Designing an antibody Fv against a GIY-YIG nuclease family protein

The target is a GIY-YIG nuclease family protein from Bacteroidota: MYFAYVIQCINFPDYFYKGHCENLEVRLKQHNSLKTKSNKHYAPFRIVYFEPFDTRDQAILKEKYWKTGAGRRYLQKILITVP

The starting heavy chain (HC) and light chain (LC), each numbered sequentially, are: VH: EVKLEESGGGLVQPGGSMKLSCAASGFDFSDARMDWVRQSPEKGLEWVAEIFYIGDEIAIHYAESVKGRFTVSRDDSKSSVYLQMNSLRAEDTGIYYCSGGMLRYWGQGTLVTVSA VL: QVVLTQSPGIMSASPGEKVTITCSASSSTNLLYWFQQKPGTSPKLWIYSGSYRASGVPARFRGSGSGTSYSLTISRMEAEDAATYYCQQLWSYPWTFGGGTKLEIK

Every structure and binding outcome here is computed rather than measured.

Q: If I introduce HC R33Y into the starting design, does predicted binding go down?

A: Yes, it drops sharply. HC Arg33, in CDR-H1, forms a salt bridge with target Glu51, hydrogen-bonds to the backbone of Pro52 and packs against both. Tyrosine lacks the positive charge, and the variant cannot be placed reliably, so those polar contacts probably help anchor the starting design.

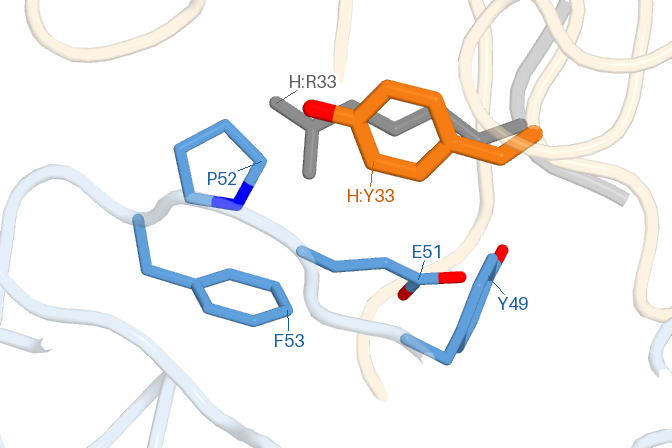
HC R33Y beside target Glu51 and Pro52, with the old side chain gray, the new one orange and target residues blue. In every panel, a dashed line is a polar contact in that particular model; some don't hold up in repeat predictions, and the text doesn't count them.

Q: Does HC R104D weaken or strengthen predicted binding to the target?

A: It weakens it greatly. HC Arg104, in CDR-H3, hydrogen-bonds to the backbone of target Val48 and lies against Tyr49. With aspartate, no dependable binding arrangement emerges. A short, negatively charged side chain may be ill-suited to this patch of backbone and nonpolar groups.

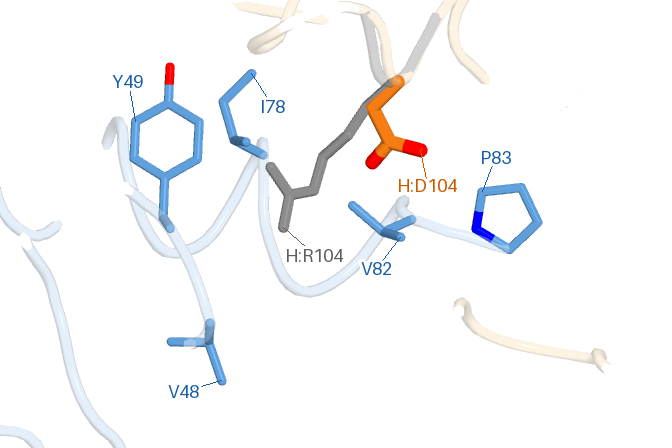
HC R104D, laid onto the earlier design's pose, near target Val48, Tyr49 and Ile78.

Q: Does the variant with HC R33H, G101T and R104H plus LC Y52I weaken or strengthen the modelled association?

A: It weakens it by a wide margin. The substitutions replace both arginines, enlarge HC Gly101 where it grazes target Tyr49, and remove the CDR-L2 ring lying on target Arg46 and Ile47. The complex is too uncertain to show new contacts, and no single change can be blamed.

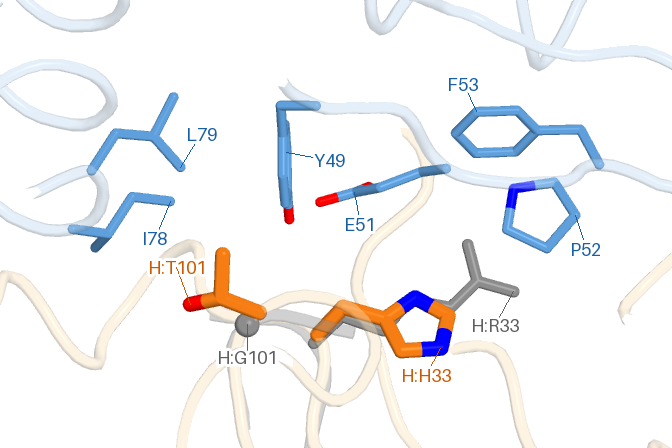
HC R33H and G101T with target Tyr49, Glu51, Pro52 and Ile78.

Q: Does the LC Y93R variant retain less predicted affinity than the working design?

A: No, it holds much more. LC Tyr93, in CDR-L3, rests on target Met1, whereas arginine forms a salt bridge with target Asp54. Pairing opposite charges at this loop likely explains the gain, though nearby contacts also rearrange: LC Ser49 gains a hydrogen bond to the backbone of target Ile47, and LC Leu90 meets target Phe50 as other contacts with that ring lapse. This becomes the working design.

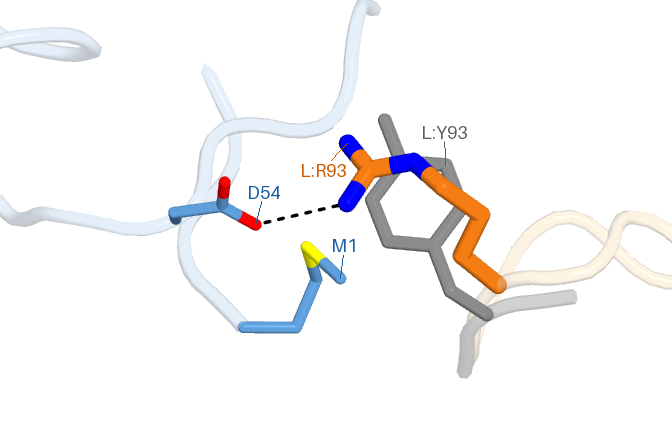
LC Y93R with target Met1 and Asp54.

Q: What effect does HC G26W with LC L31V and Y52F have on predicted affinity?

A: None that is discernible. HC Gly26 only brushes target Lys77, while tryptophan covers Tyr74 and Ile78. LC Val31 touches target Phe3 and Phe50 instead of Leu24 and Ile47, and LC Phe52 adds target Leu28 and Ile47 to its Arg46 contact. The extra packing brings no net benefit, and the working design stays.

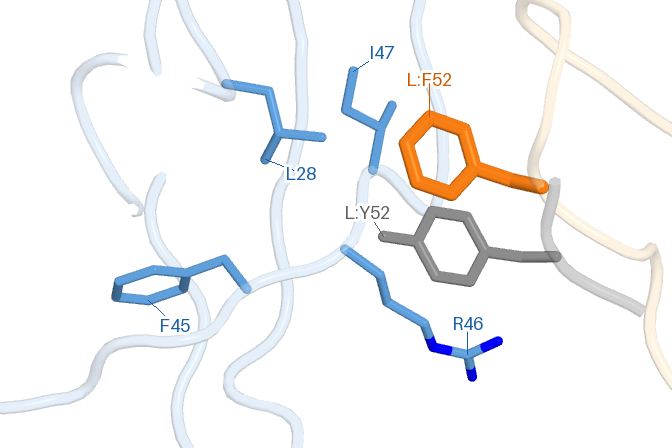
LC Y52F among target Leu28, Arg46 and Ile47.

Q: If I introduce HC F27H with LC L31I, Y52K and R93K, does predicted binding go down?

A: Yes, steeply, and the binder shifts on the target. HC His27 loses phenylalanine's contact with target Ile78, LC Ile31 moves to target Phe53 and Gln58, and LC Lys52 leaves target Arg46. LC Lys93 keeps a positive charge but hydrogen-bonds to target Tyr49 and Tyr74 instead of pairing with Asp54. With the whole interface rearranged, the cause cannot be isolated.

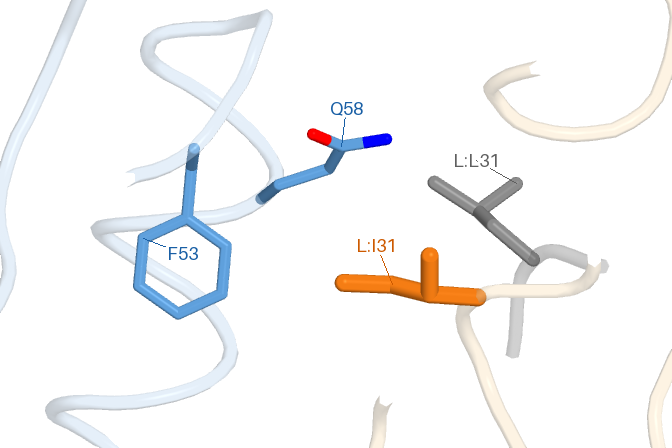
LC L31I near target Phe53 and Gln58, with the old binder laid onto the new pose.

Q: Does combining HC A32S, R33Y and F52Y with LC R93Y weaken or strengthen predicted binding?

A: It weakens it severely, leaving no trustworthy placement. HC Ala32 and Phe52, near target Tyr74 and Phe53 respectively, each gain a hydroxyl. Probably more important, the arginines paired with target Glu51 and Asp54 both go, and earlier steps favor arginine over tyrosine at each position.

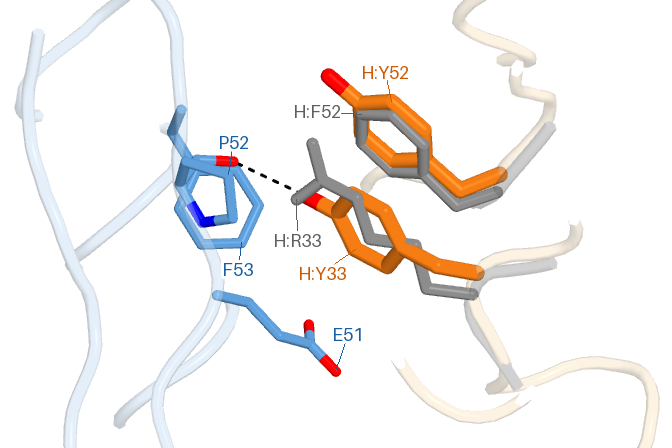
HC R33Y and F52Y beside target Glu51, Pro52 and Phe53.

Q: Does the HC R33H variant weaken or strengthen the modelled association with the target?

A: It plainly weakens it. Histidine is shorter and mostly uncharged. It gives up all of arginine's contacts with target Glu51 and Pro52 and merely skims Tyr74, suggesting that this position needs to stay engaged with that strand.

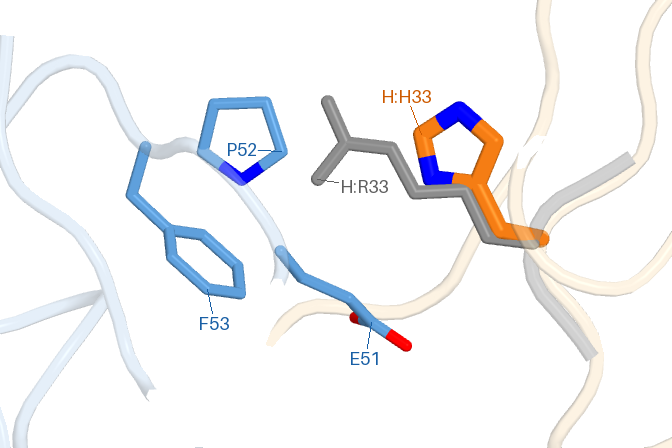
HC R33H with target Glu51, Pro52 and Phe53.

Q: Does the variant with HC D31H, F52Y and R104Q retain less predicted affinity than the working design?

A: No, it holds more. HC His31 still packs on target Tyr65, without aspartate's hydrogen bond or Tyr74 contact, and HC Tyr52 stays on target Phe53. HC Gln104 trades the backbone of target Val48 for that of Ile78 and lies against Ile80, which LC Tyr48 now also touches. HC Arg33 loses its salt bridge and hydrogen bond, so these are evidently dispensable in this setting. The three substitutions share the credit and are carried forward.

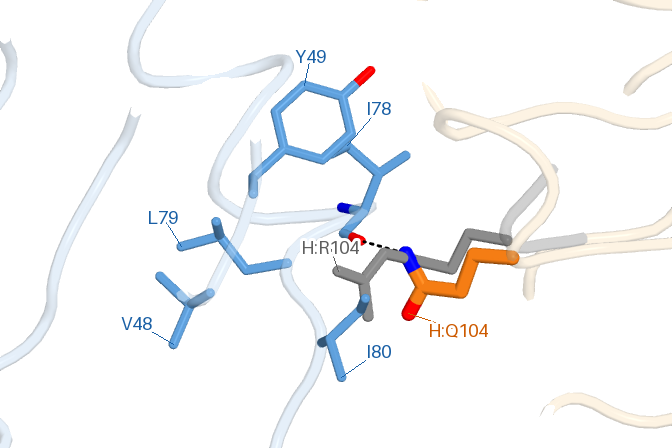
HC R104Q with target Val48, Ile78 and Ile80.

Q: How does HC R33F and Q104H with LC Y52I and W91M affect predicted affinity?

A: It makes no clear difference. HC Phe33 keeps the packing on target Glu51 and Pro52 and adds Phe53. With the salt bridge already gone, a ring may cost little here. HC His104 packs on target Tyr49 and Ile78 without glutamine's hydrogen bond, LC Ile52 adds target Val48 and Val82, and LC Met91 keeps target Phe3 but loses Asn23. Hydrogen bonds appear elsewhere while HC Phe27 loses its packing. The set is not kept.

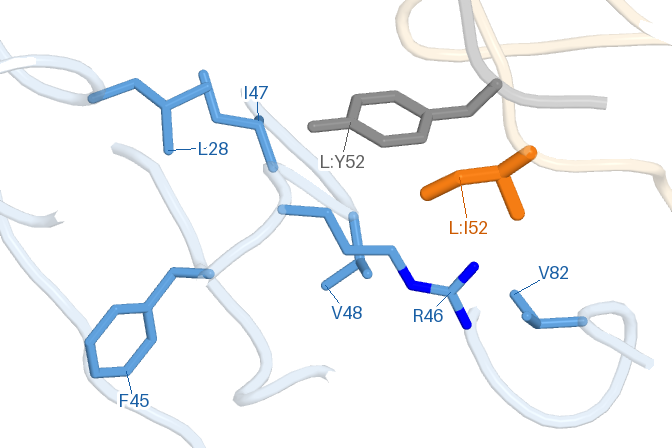
LC Y52I near target Arg46, Val48 and Val82.

Q: If I introduce LC W91M alone, does predicted binding go down?

A: No, it holds steady. LC Trp91, in CDR-L3, packs against target Phe3 and Asn23, while methionine hardly reaches Met1 and Phe3. The large ring seems to contribute little, although the working design retains it.

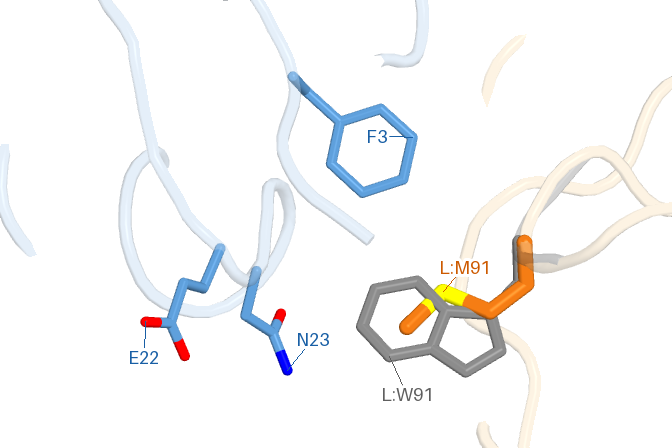
LC W91M beside target Phe3 and Asn23.

Q: Do HC R33W, Y53E, I54F and Q104G together weaken or strengthen predicted binding?

A: Neither; it is about level. HC Trp33 covers target Glu51, Pro52 and Phe53. In CDR-H2, HC Glu53 turns a glancing contact with target Lys62 into a salt bridge and a backbone hydrogen bond, and HC Phe54 keeps isoleucine's contacts with target Phe53 and Gln58. HC Gly104 forfeits the hydrogen bond to target Ile78. Gains and losses may cancel, and nothing is carried forward.

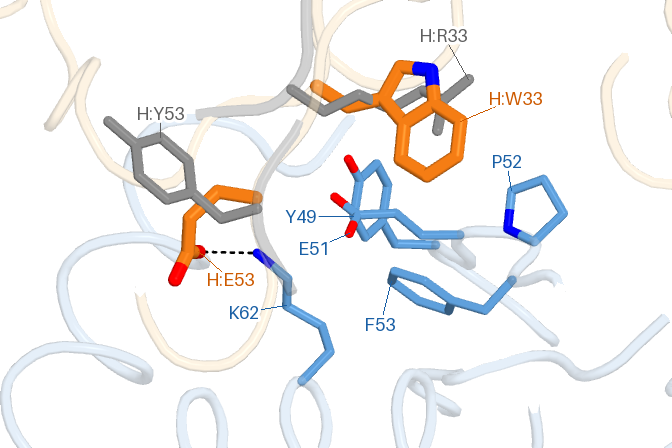
HC R33W and Y53E with target Glu51, Pro52, Phe53 and Lys62.

Q: Does the LC Y52F variant weaken or strengthen the modelled association with the target?

A: It does neither. Phenylalanine keeps the packing on target Arg46 and adds Ile10, so the hydroxyl appears unimportant. The working design keeps tyrosine.

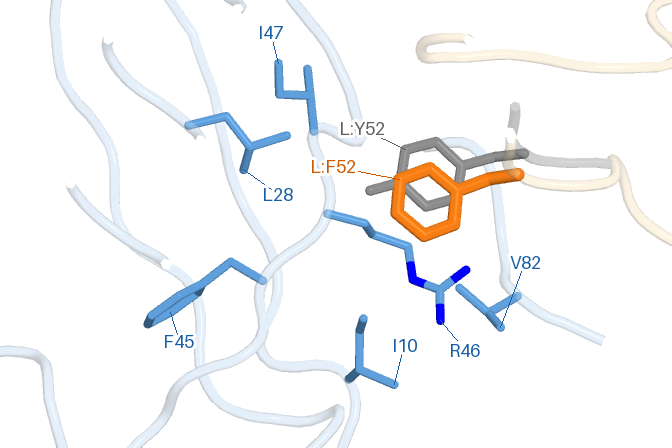
LC Y52F with target Ile10 and Arg46.

Q: Does the variant with HC D28N and Y52N plus LC L31I and S49T retain less predicted affinity than the working design?

A: No, it holds more. HC Asp28 is only just in contact with target Tyr74, whereas asparagine packs against it and hydrogen-bonds to the backbone of Ala70. HC Asn52 exchanges ring packing on target Phe53 for hydrogen bonds to Glu51 and Lys62; an amide can both donate and accept, which suits that pair. LC Ile31 preserves contacts with target Phe3, Leu24 and Phe50, and LC Thr49 joins it on Phe50. The backbones of HC Ser30 and Tyr53 also gain hydrogen bonds, to target Tyr65 and Lys62. All four substitutions are kept, with their individual shares unknown.

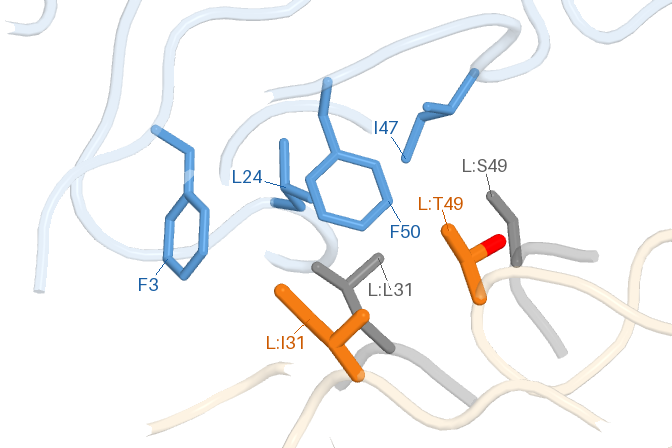
LC L31I and S49T around target Phe3, Leu24 and Phe50.

Q: What is the effect of HC Q104R on predicted affinity?

A: There is no discernible effect. Arginine returns to the backbone of target Val48, giving up glutamine's contacts with Ile78 and Ile80. The two arrangements seem interchangeable here, and glutamine stays.

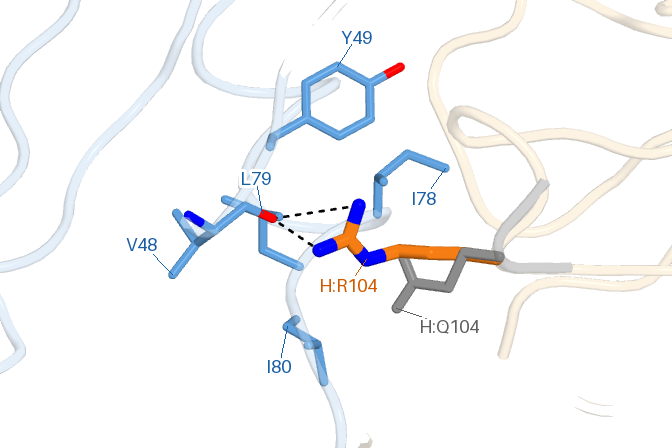
HC Q104R with target Val48, Ile78 and Ile80.

The best design carries HC D28N, D31H, F52N and R104Q with LC L31I, S49T and Y93R. It has a confidently modelled interface and is predicted to bind far better than the start: VH: EVKLEESGGGLVQPGGSMKLSCAASGFNFSHARMDWVRQSPEKGLEWVAEINYIGDEIAIHYAESVKGRFTVSRDDSKSSVYLQMNSLRAEDTGIYYCSGGMLQYWGQGTLVTVSA VL: QVVLTQSPGIMSASPGEKVTITCSASSSTNILYWFQQKPGTSPKLWIYTGSYRASGVPARFRGSGSGTSYSLTISRMEAEDAATYYCQQLWSRPWTFGGGTKLEIK

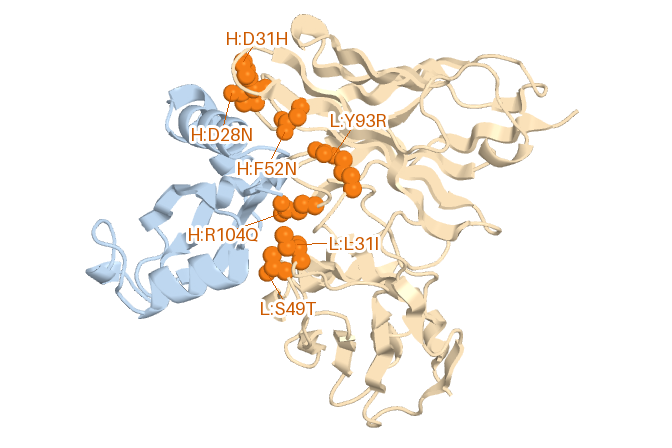
The final complex, with the target pale blue, the binder pale orange and side chains that differ from the start as orange spheres.

The predictions most clearly favor arginine at LC 93, facing target Asp54. They also favor a design with nonpolar packing along the target strand from Tyr49 to Pro52, supplied by HC Met102 and, around Phe50, by LC Ile31, Tyr33, Thr49 and Leu90. HC Phe27 and Tyr105 cover the target helix around Ile78. Asparagines at HC 28 and 52 supply hydrogen bonds to target Ala70, Glu51 and Lys62, though their benefit is seen only as part of a group.

Arginine is the safest predicted choice at HC 33. Tyrosine and histidine do poorly while it is paired with target Glu51, and phenylalanine and tryptophan are tolerated in later combinations. HC 104 accepts glutamine or arginine, but aspartate is best avoided. LC 52 and 91 tolerate the nonpolar replacements tried singly, and extra packing is no guarantee of better predicted binding.